# Mutating a nanobody against PTS sugar transporter subunit IIA

The target is PTS sugar transporter subunit IIA from Corynebacterium: MIIHAPLSGTVTPLAQVPDPVFSAGMVGDGMAVTPPDDAETLHVVAPVSGRLVQVMPHAFAILTPEGPGILVHVGLDTVELEGRGFATHKAKGDQVAAGEEVITVTAGVVREAELSLVCPVVVMDAAGTAIARRADADAAIDSGELLFELS

The starting binder is a nanobody, numbered sequentially along its chain: QVQLQESGGGLVQAGDSLRLSCAASGRTSGNLLFGWFRQAPGKEREFVAASNGVELFADSVKGRFTISRNNAKNTVYLQMNSLKPEDTAVYYCVAAETFTTDDGRPIYGKSYWGQGTQVTVSS

The two are predicted to dock like this:
Amino acid sequence: MIIHAPLSGTVTPLAQVPDPVFSAGMVGDGMAVTPPDDAETLHVVAPVSGRLVQVMPHAFAILTPEGPGILVHVGLDTVELEGRGFATHKAKGDQVAAGEEVITVTAGVVREAELSLVCPVVVMDAAGTAIARRADADAAIDSGELLFELS
Amino acid sequence: QVQLQESGGGLVQAGDSLRLSCAASGRTSGNLLFGWFRQAPGKEREFVAASNGVELFADSVKGRFTISRNNAKNTVYLQMNSLKPEDTAVYYCVAAETFTTDDGRPIYGKSYWGQGTQVTVSS
């Protein structure tokens, strides 16, 4: 099962995310995408088809038909903004296809708060679902391209 | 708010064992996932151990360290066996607060850090 990049930017290995909880894999294994420094608006799309089991201004989770849940977390510590700079376009319970926009971000709001815009994409699975393939670290990636593949 | 207090550090000889404790206090409405990090003098903080449904360990401590929890005391432990001088560091407890979705899947919210406890292993 292919997990697609939810936004364009630079592939960031999870271990290099500047948040030790994500980088240690405590939430789950995965990859991240770092948007360009000069991006004004981020369009965060579903990385996989499935059902939205949670939507928050700064994060959403998709339950795939195969069973793994996928968390997209937009920025780091961005829960602290209480929705400022974020617009949601889907609701909990919605079915989404890969590539459908879920969250729009006004990047300047996040940067003015001095928070990171790195976006972890992690597999929420207590069994530790294996990742068979990963996009190359530091490569440019477009929204919808392969970020990682589950076994 | 969750507050974390580490204890059990000290000075030991190479080959000895120590058990670190991390007591969590305060209120949480979600689950807490616990982990341990350490920072040696002049080095960056590094991951040691955590649990998120499976136990995760840094390669340098695999087979020597174990992690456990006493839910009744809201306390997590790091059992450190066969200690080496390179295990010398300040050890930090971390708790990641998660919120459960309707399907039982966690969503990461906020993390909390302890003040640290010193472990010194002499050769």
């Amino acid at each position: 099962m292919i997990i697609h990049a939810p936004l364009s930017g630079t592939v960031t290995p999870l271990a290099q995310v500047p948040d030790p909880v994500f980088s240690a894999g405590m939430v789950g294994d995965g990859m991240a995408v770092t948007p360009p420094d000069d991006a004004e608006t981020l369009h965060v799309v579903a990385p996989v088809s499935g059902r939205l089991v949670q939507v928050m201004p700064h994060a959403f989770a998709i339950l795939t038909p195969e069973g793994p849940g996928i968390l997209v977390h937009v920025g780091l510590d961005t829960v602290e903004l209480e929705g400022r700079g974020f617009a949601t376009h889907k609701a909990k319970g919605d079915q989404v296809a890969a590539g459908e926009e879920v969250i729009t971000v006004t990047a300047g709001v996040v940067r003015e708060a001095e928070l990171s815009l790195v976006c972890p994409v992690v597999v929420m699975d207590a069994a530790g679902t294996a990742i068979a393939r990963r996009a190359d670290a530091d490569a440019a990636i477009d929204s919808g391209e392969l970020l990682f593949e589950l076994s | 708010q969750v507050q974390l207090q580490e204890s059990g550090g000290g000075l030991v000889q190479a080959g000895d064992s120590l058990r670190l404790s991390c007591a969590a206090s305060g209120r949480t409405s979600g689950n807490l996932l616990f982990g341990w990090f350490r920072q040696a003098p002049g080095k960056e903080r590094e991951f040691v151990a955590a649990s998120n449904g499976v136990e995760l360990f840094a390669d340098s401590v695999k087979g020597r360290f174990t992690i456990s929890r006493n839910n009744a005391k809201n306390t997590v432990y790091l059992q450190m066996n066969s200690l080496k001088p390179e295990d010398t560091a300040v050890y930090y407890c971390v708790a990641a607060e998660t919120f459960t979705t309707d399907d039982g899947r966690p969503i990461y919210g906020k993390s909390y850090w302890g003040q640290g406890t010193q472990v010194t292993v002499s050769s």

All structures and binding outcomes here are computed predictions, not measurements.

## 1. G30D

Problem: What does G30D do to predicted binding?

Solution: Essentially nothing, so the starting design remains the running best. Neither glycine nor aspartate at this CDR1 position keeps contact with the target.

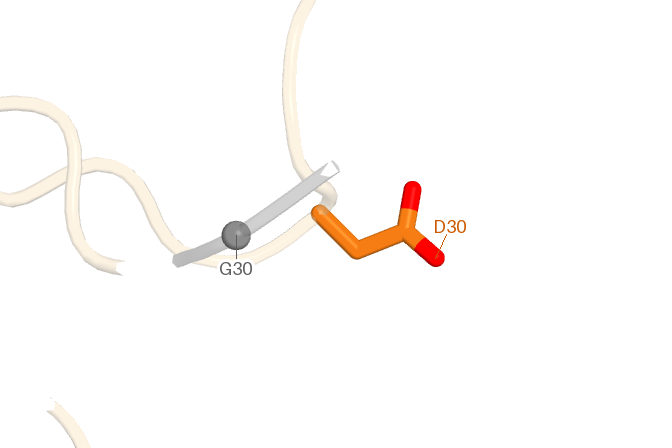
G30D, with the old binder overlaid on the new pose: old side chain gray, new orange, and no target residue (otherwise blue) near enough to draw. Each close-up shows one of several predicted models, with close polar atoms joined by dashes; the description keeps to bonds found in a majority of the models.

## 2. N52Y, L56I, A96N, Y108I

Problem: Is this mutant predicted to bind more tightly than the running best?

Solution: No, far less tightly. Originally, binder N52 in CDR2 hydrogen-bonds to the backbone of target G25 and M26, while Y108 in CDR3 rests against target V21, F22 and V27. The mutant cannot be placed reliably, leaving the cause unclear.

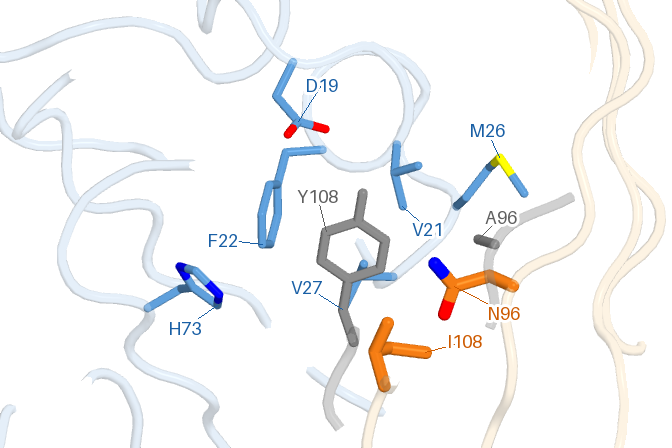
Y108I and A96N beside target V21, F22, M26 and V27.

## 3. G35V, R105L

Problem: Do these mutations hurt predicted binding?

Solution: Yes, badly. Binder G35 in CDR1 grazes target M26, and R105 in CDR3 hydrogen-bonds to the backbone of target G67 and M124. Valine might crowd M26, but the mutant's pose is too uncertain to tell.

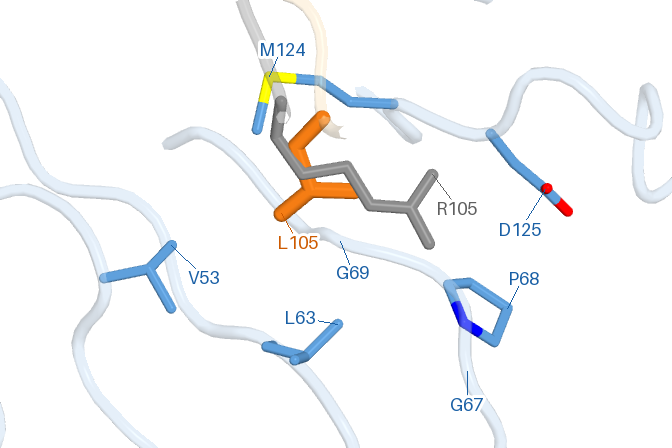
R105L among target L63, G67, M124 and D125.

## 4. F34M, F99L, I107V

Problem: How does this mutant compare with the running best?

Solution: It is predicted to bind better, and all three mutations are kept. In CDR3, L99 gains contact with target M56, while the shorter V107 draws back from target Q54, M56 and L71. Binder position 34 still only brushes target M26. Hydrophobic repacking around M56 may help, though no mutation is isolated.

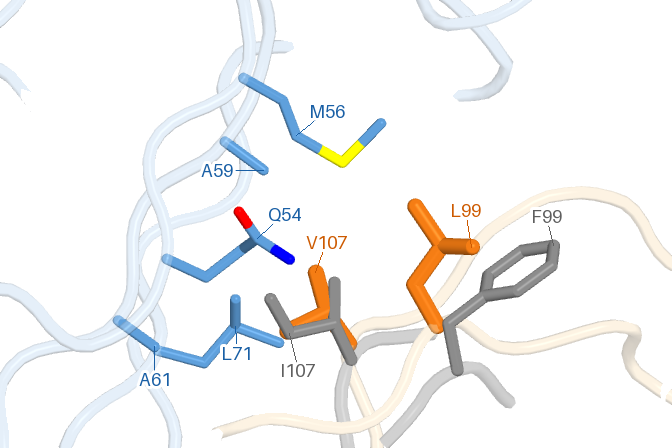
I107V and F99L near target Q54, M56 and L71.

## 5. G35K, N52K, L99M, R105L

Problem: Briefly, what happens to predicted binding?

Solution: It falls sharply, and the mutant is discarded. No dependable pose emerges. Both lysines replace binder residues next to target M26, whose nonpolar side chain may be a poor neighbour for their bulk and charge.

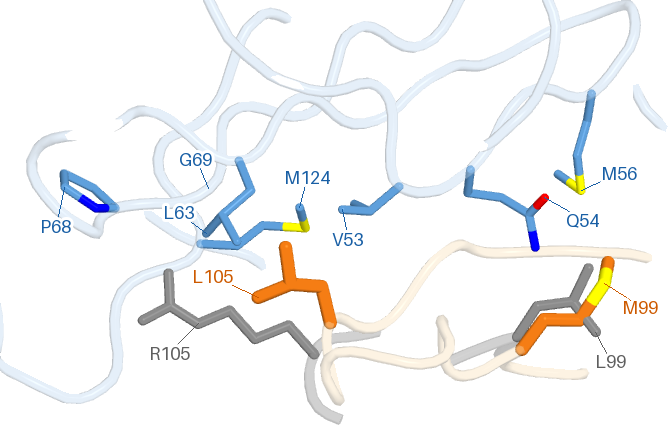
R105L and L99M with target M56, L63 and M124.

## 6. D103E, G109L

Problem: Do these CDR3 mutations strengthen the binder's predicted hold?

Solution: Yes, greatly, giving a new running best. Neither position had a lasting contact in the previous one. The longer E103 forms a salt bridge with target R51 and lies against V53 and L63, while binder L109 adds a hydrophobic side chain against target M56. Either or both could explain the gain.

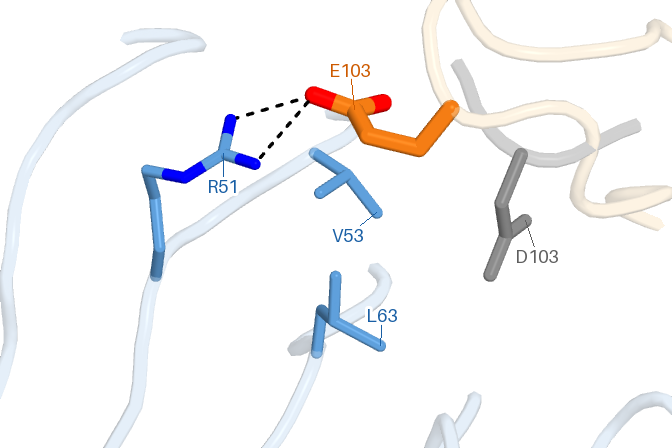
D103E beside target R51, V53 and L63.

## 7. L33P, G35A

Problem: What consequence do these CDR1 mutations have?

Solution: Predicted binding weakens, so neither is kept. Binder A35 now presses against target M26, but binder A50 loses its contact there. The added methyl may merely trade one contact for another, and proline may distort the loop.

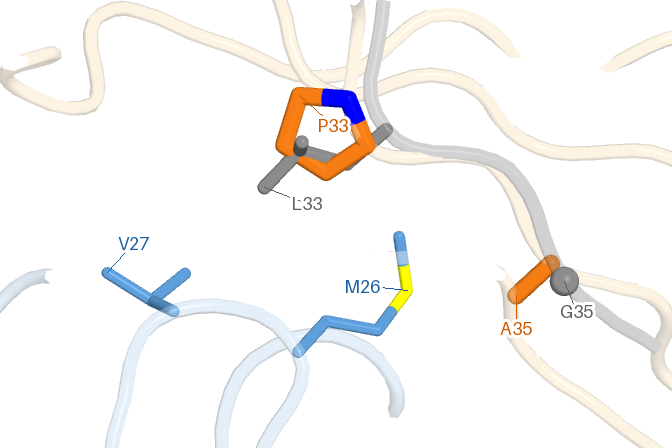
L33P and G35A near target M26 and V27.

## 8. N52R, L56N, G104A

Problem: Is this mutant expected to bind more tightly than the running best?

Solution: No, much less tightly. Binder R52 keeps the backbone hydrogen bond to target M26 and reaches V27, but binder N56 loses leucine's light contacts and A104 adds none. Binder E103 also stops nestling against target R51 and V53, which may contribute.

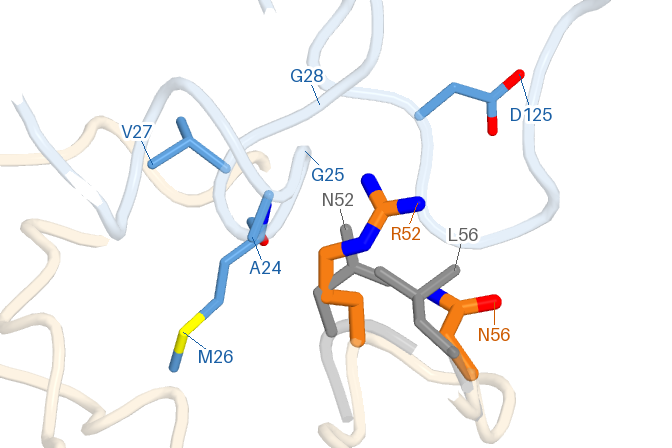
N52R and L56N with target A24, G25, M26 and V27.

## 9. A96V

Problem: Does A96V hurt predicted binding?

Solution: No, it helps, and it is carried forward. Alanine at this CDR3 position only skims target V21, whereas valine fits against it, probably filling a small hydrophobic gap. Binder V107 also gains target A61 and M124. The improvement comes even though binder N52 loses its hydrogen bond.

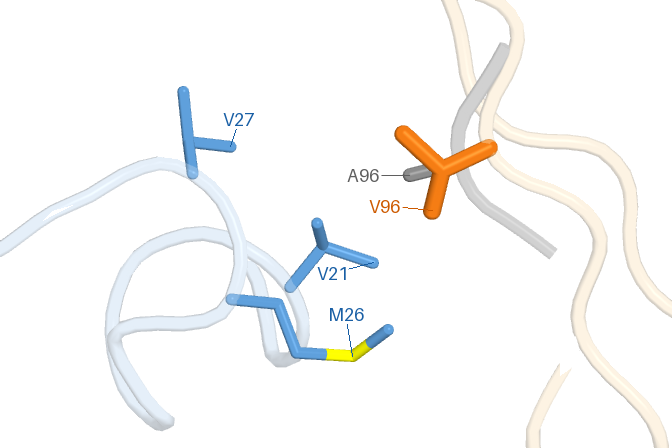
A96V beside target V21, M26 and V27.

## 10. Y108S

Problem: After Y108S, how does the binder compare with the running best?

Solution: It is predicted to bind far worse. The tyrosine lies against target F22, V27 and H73, while serine manages only glancing contact with M56 and H73. This single mutation suggests that the patch needs a large side chain to cover it.

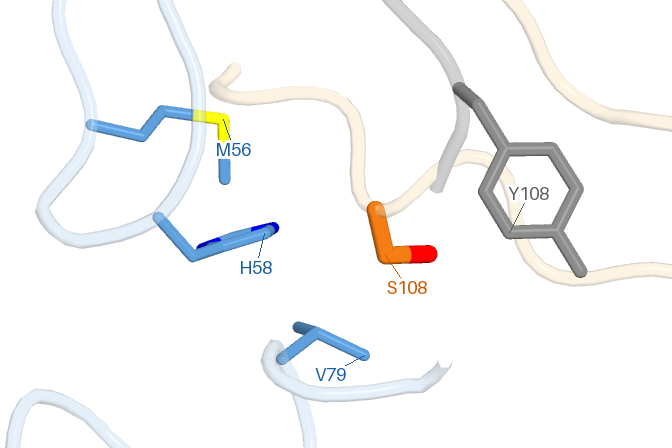
Y108S with target M56, H58 and V79, the old binder overlaid on the new pose.

## 11. R105L

Problem: In short, does R105L alone affect predicted binding?

Solution: Not appreciably, so arginine stays. Leucine gives up a backbone hydrogen bond to target G67 and a salt bridge with D125 for nonpolar contact with L63, G69 and M124. The exchange appears roughly even.

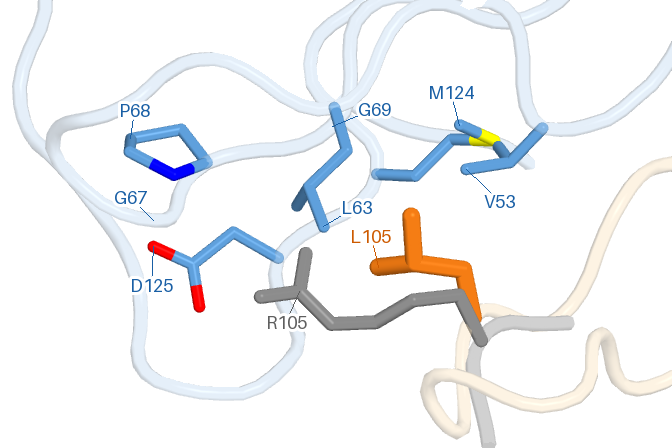
R105L among target L63, G67, G69, M124 and D125.

## 12. L33I

Problem: Does L33I strengthen the binder's grip?

Solution: No, predicted binding stays about level, and leucine is retained. Isoleucine sits more loosely against target M26, suggesting that this particular CDR1 contact contributes little.

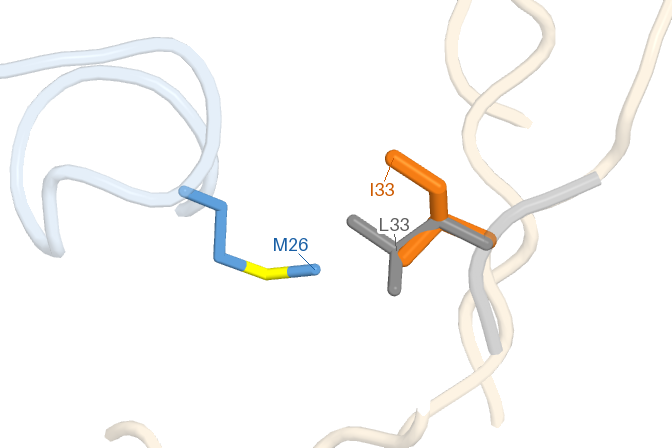
L33I next to target M26.

## 13. T101M, E103M, R105V

Problem: What do these CDR3 mutations do to predicted binding?

Solution: It becomes much weaker. Binder M101 adds contact with target K92, but M103 loses target V53, and V105 meets target L63 in place of arginine's partners, G67 and D125. Replacing three polar residues at once may suit this partly charged surface poorly.

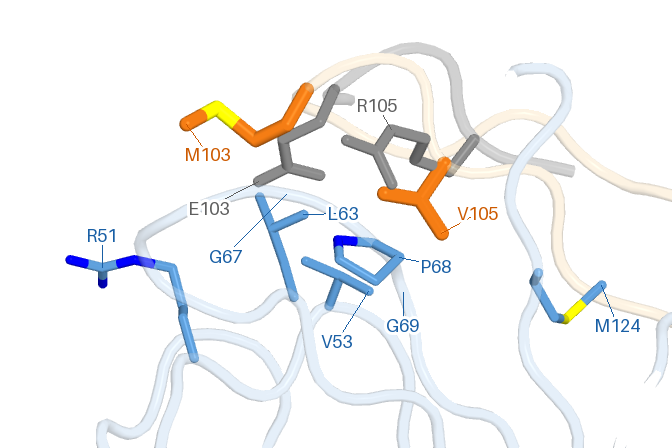
R105V and E103M near target R51, V53, L63 and G67.

## 14. L33F, D102F, V107G, Y108A

Problem: Is this mutant modelled to bind more tightly than the running best?

Solution: No, far less tightly, and the pose moves. Binder F33 meets target V27 instead of M26, and F102, like the aspartate, only grazes target K92. Shrinking binder positions 107 and 108 removes most of their contacts, a plausible cause given Y108S.

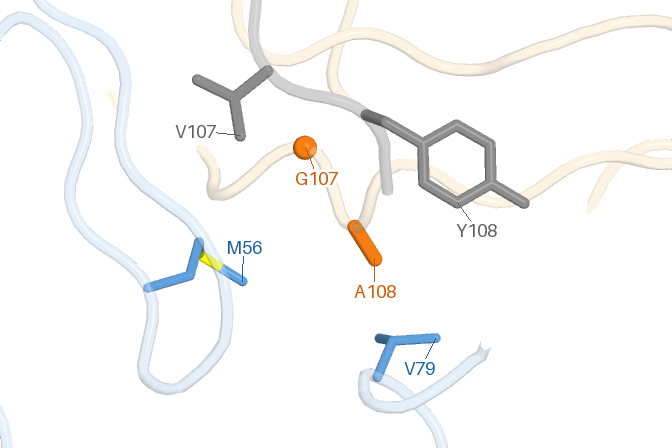
Y108A and V107G with target M56 and V79, the old binder overlaid on the new pose.

## 15. G53T, V54P, R105L, K110R

Problem: Does this combination harm predicted binding?

Solution: No, it helps, and becomes the running best. In CDR2, T53 brushes target A127 and P54 has no stable partner. In CDR3, L105 settles against target L63, G69 and M124, P106 gains target D125, and R110 loses lysine's salt bridge with target E80. Binder N52 regains its hydrogen bond. Since R105L alone changes little, the gain probably needs at least one of its companions.

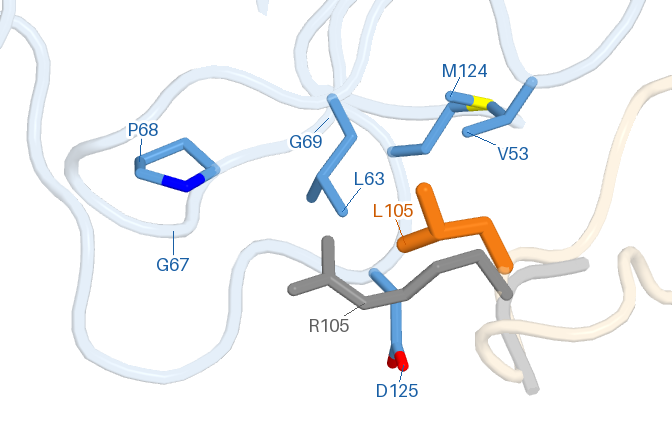
R105L beside target L63, G69, M124 and D125.

## 16. D102V, L109M

Problem: How does this mutant measure up to the running best?

Solution: Predicted binding is comparable, and neither mutation is kept. Binder V102 loses only a faint contact with target K92, and M109 covers target M56 much as leucine does.

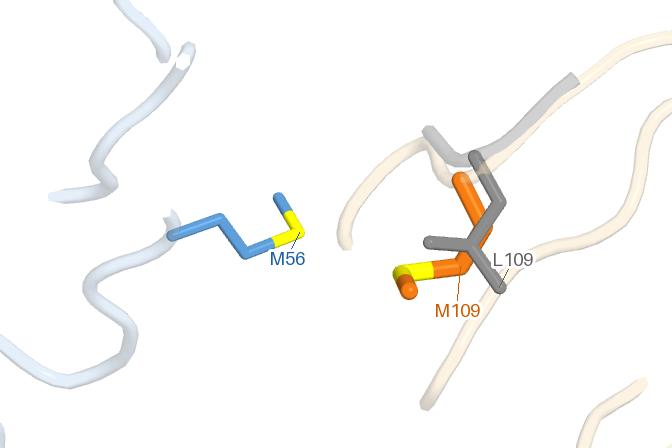
L109M next to target M56.

## 17. N52S, G104A, L105V

Problem: Briefly, what is the effect on predicted binding?

Solution: It declines, so the running best stands. Binder S52 loses the hydrogen bond to target M26, A104 has no lasting contact, and V105 only skims target L63, G69 and M124. Serine and valine may simply be too short.

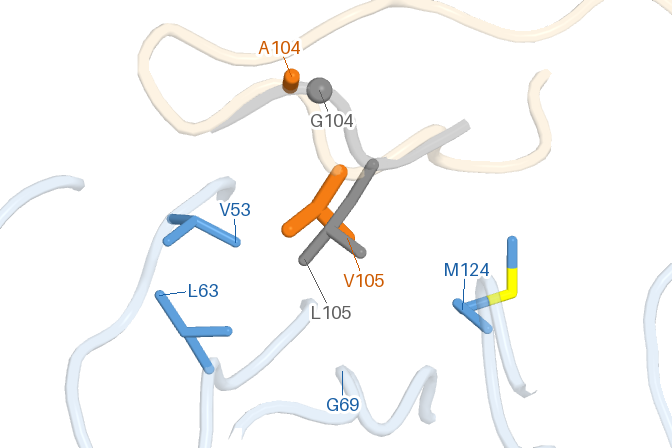
L105V and G104A near target V53, L63, G69 and M124.

## The resulting design

The overall best is mutant 15, predicted to bind far better than the start, with a confidently modelled interface. It carries F34M, G53T, V54P, A96V, F99L, D103E, R105L, I107V, G109L and K110R.

Its sequence is: QVQLQESGGGLVQAGDSLRLSCAASGRTSGNLLMGWFRQAPGKEREFVAASNTPELFADSVKGRFTISRNNAKNTVYLQMNSLKPEDTAVYYCVAVETLTTDEGLPVYLRSYWGQGTQVTVSS

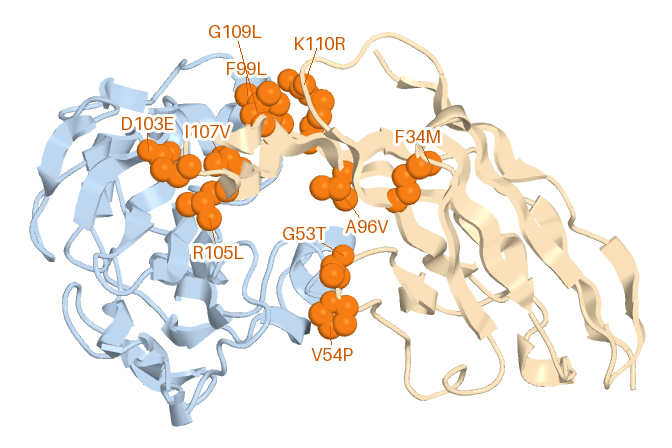
The final complex, with the target pale blue, the binder pale orange and the mutated side chains as orange spheres.

## What this target wants

The predictions favor a largely hydrophobic interface. Binder F37, F47, A50, V94 and W113 cover the patch formed by target P20, A24 and M26. The clearest preferences, each from a single mutation, are valine over alanine at binder position 96, against target V21, and a large aromatic tyrosine over serine at 108, against target F22, V27 and H73.

Elsewhere in CDR3, they favor a long acidic side chain at 103, reaching target R51, together with leucine or methionine at 109, against target M56. Binder position 105 accepts arginine or leucine.

The predictions argue against shrinking binder Y108. More tentatively, since these mutations appear only in combinations, they also discourage enlarging G35, replacing N52 or putting valine at 105.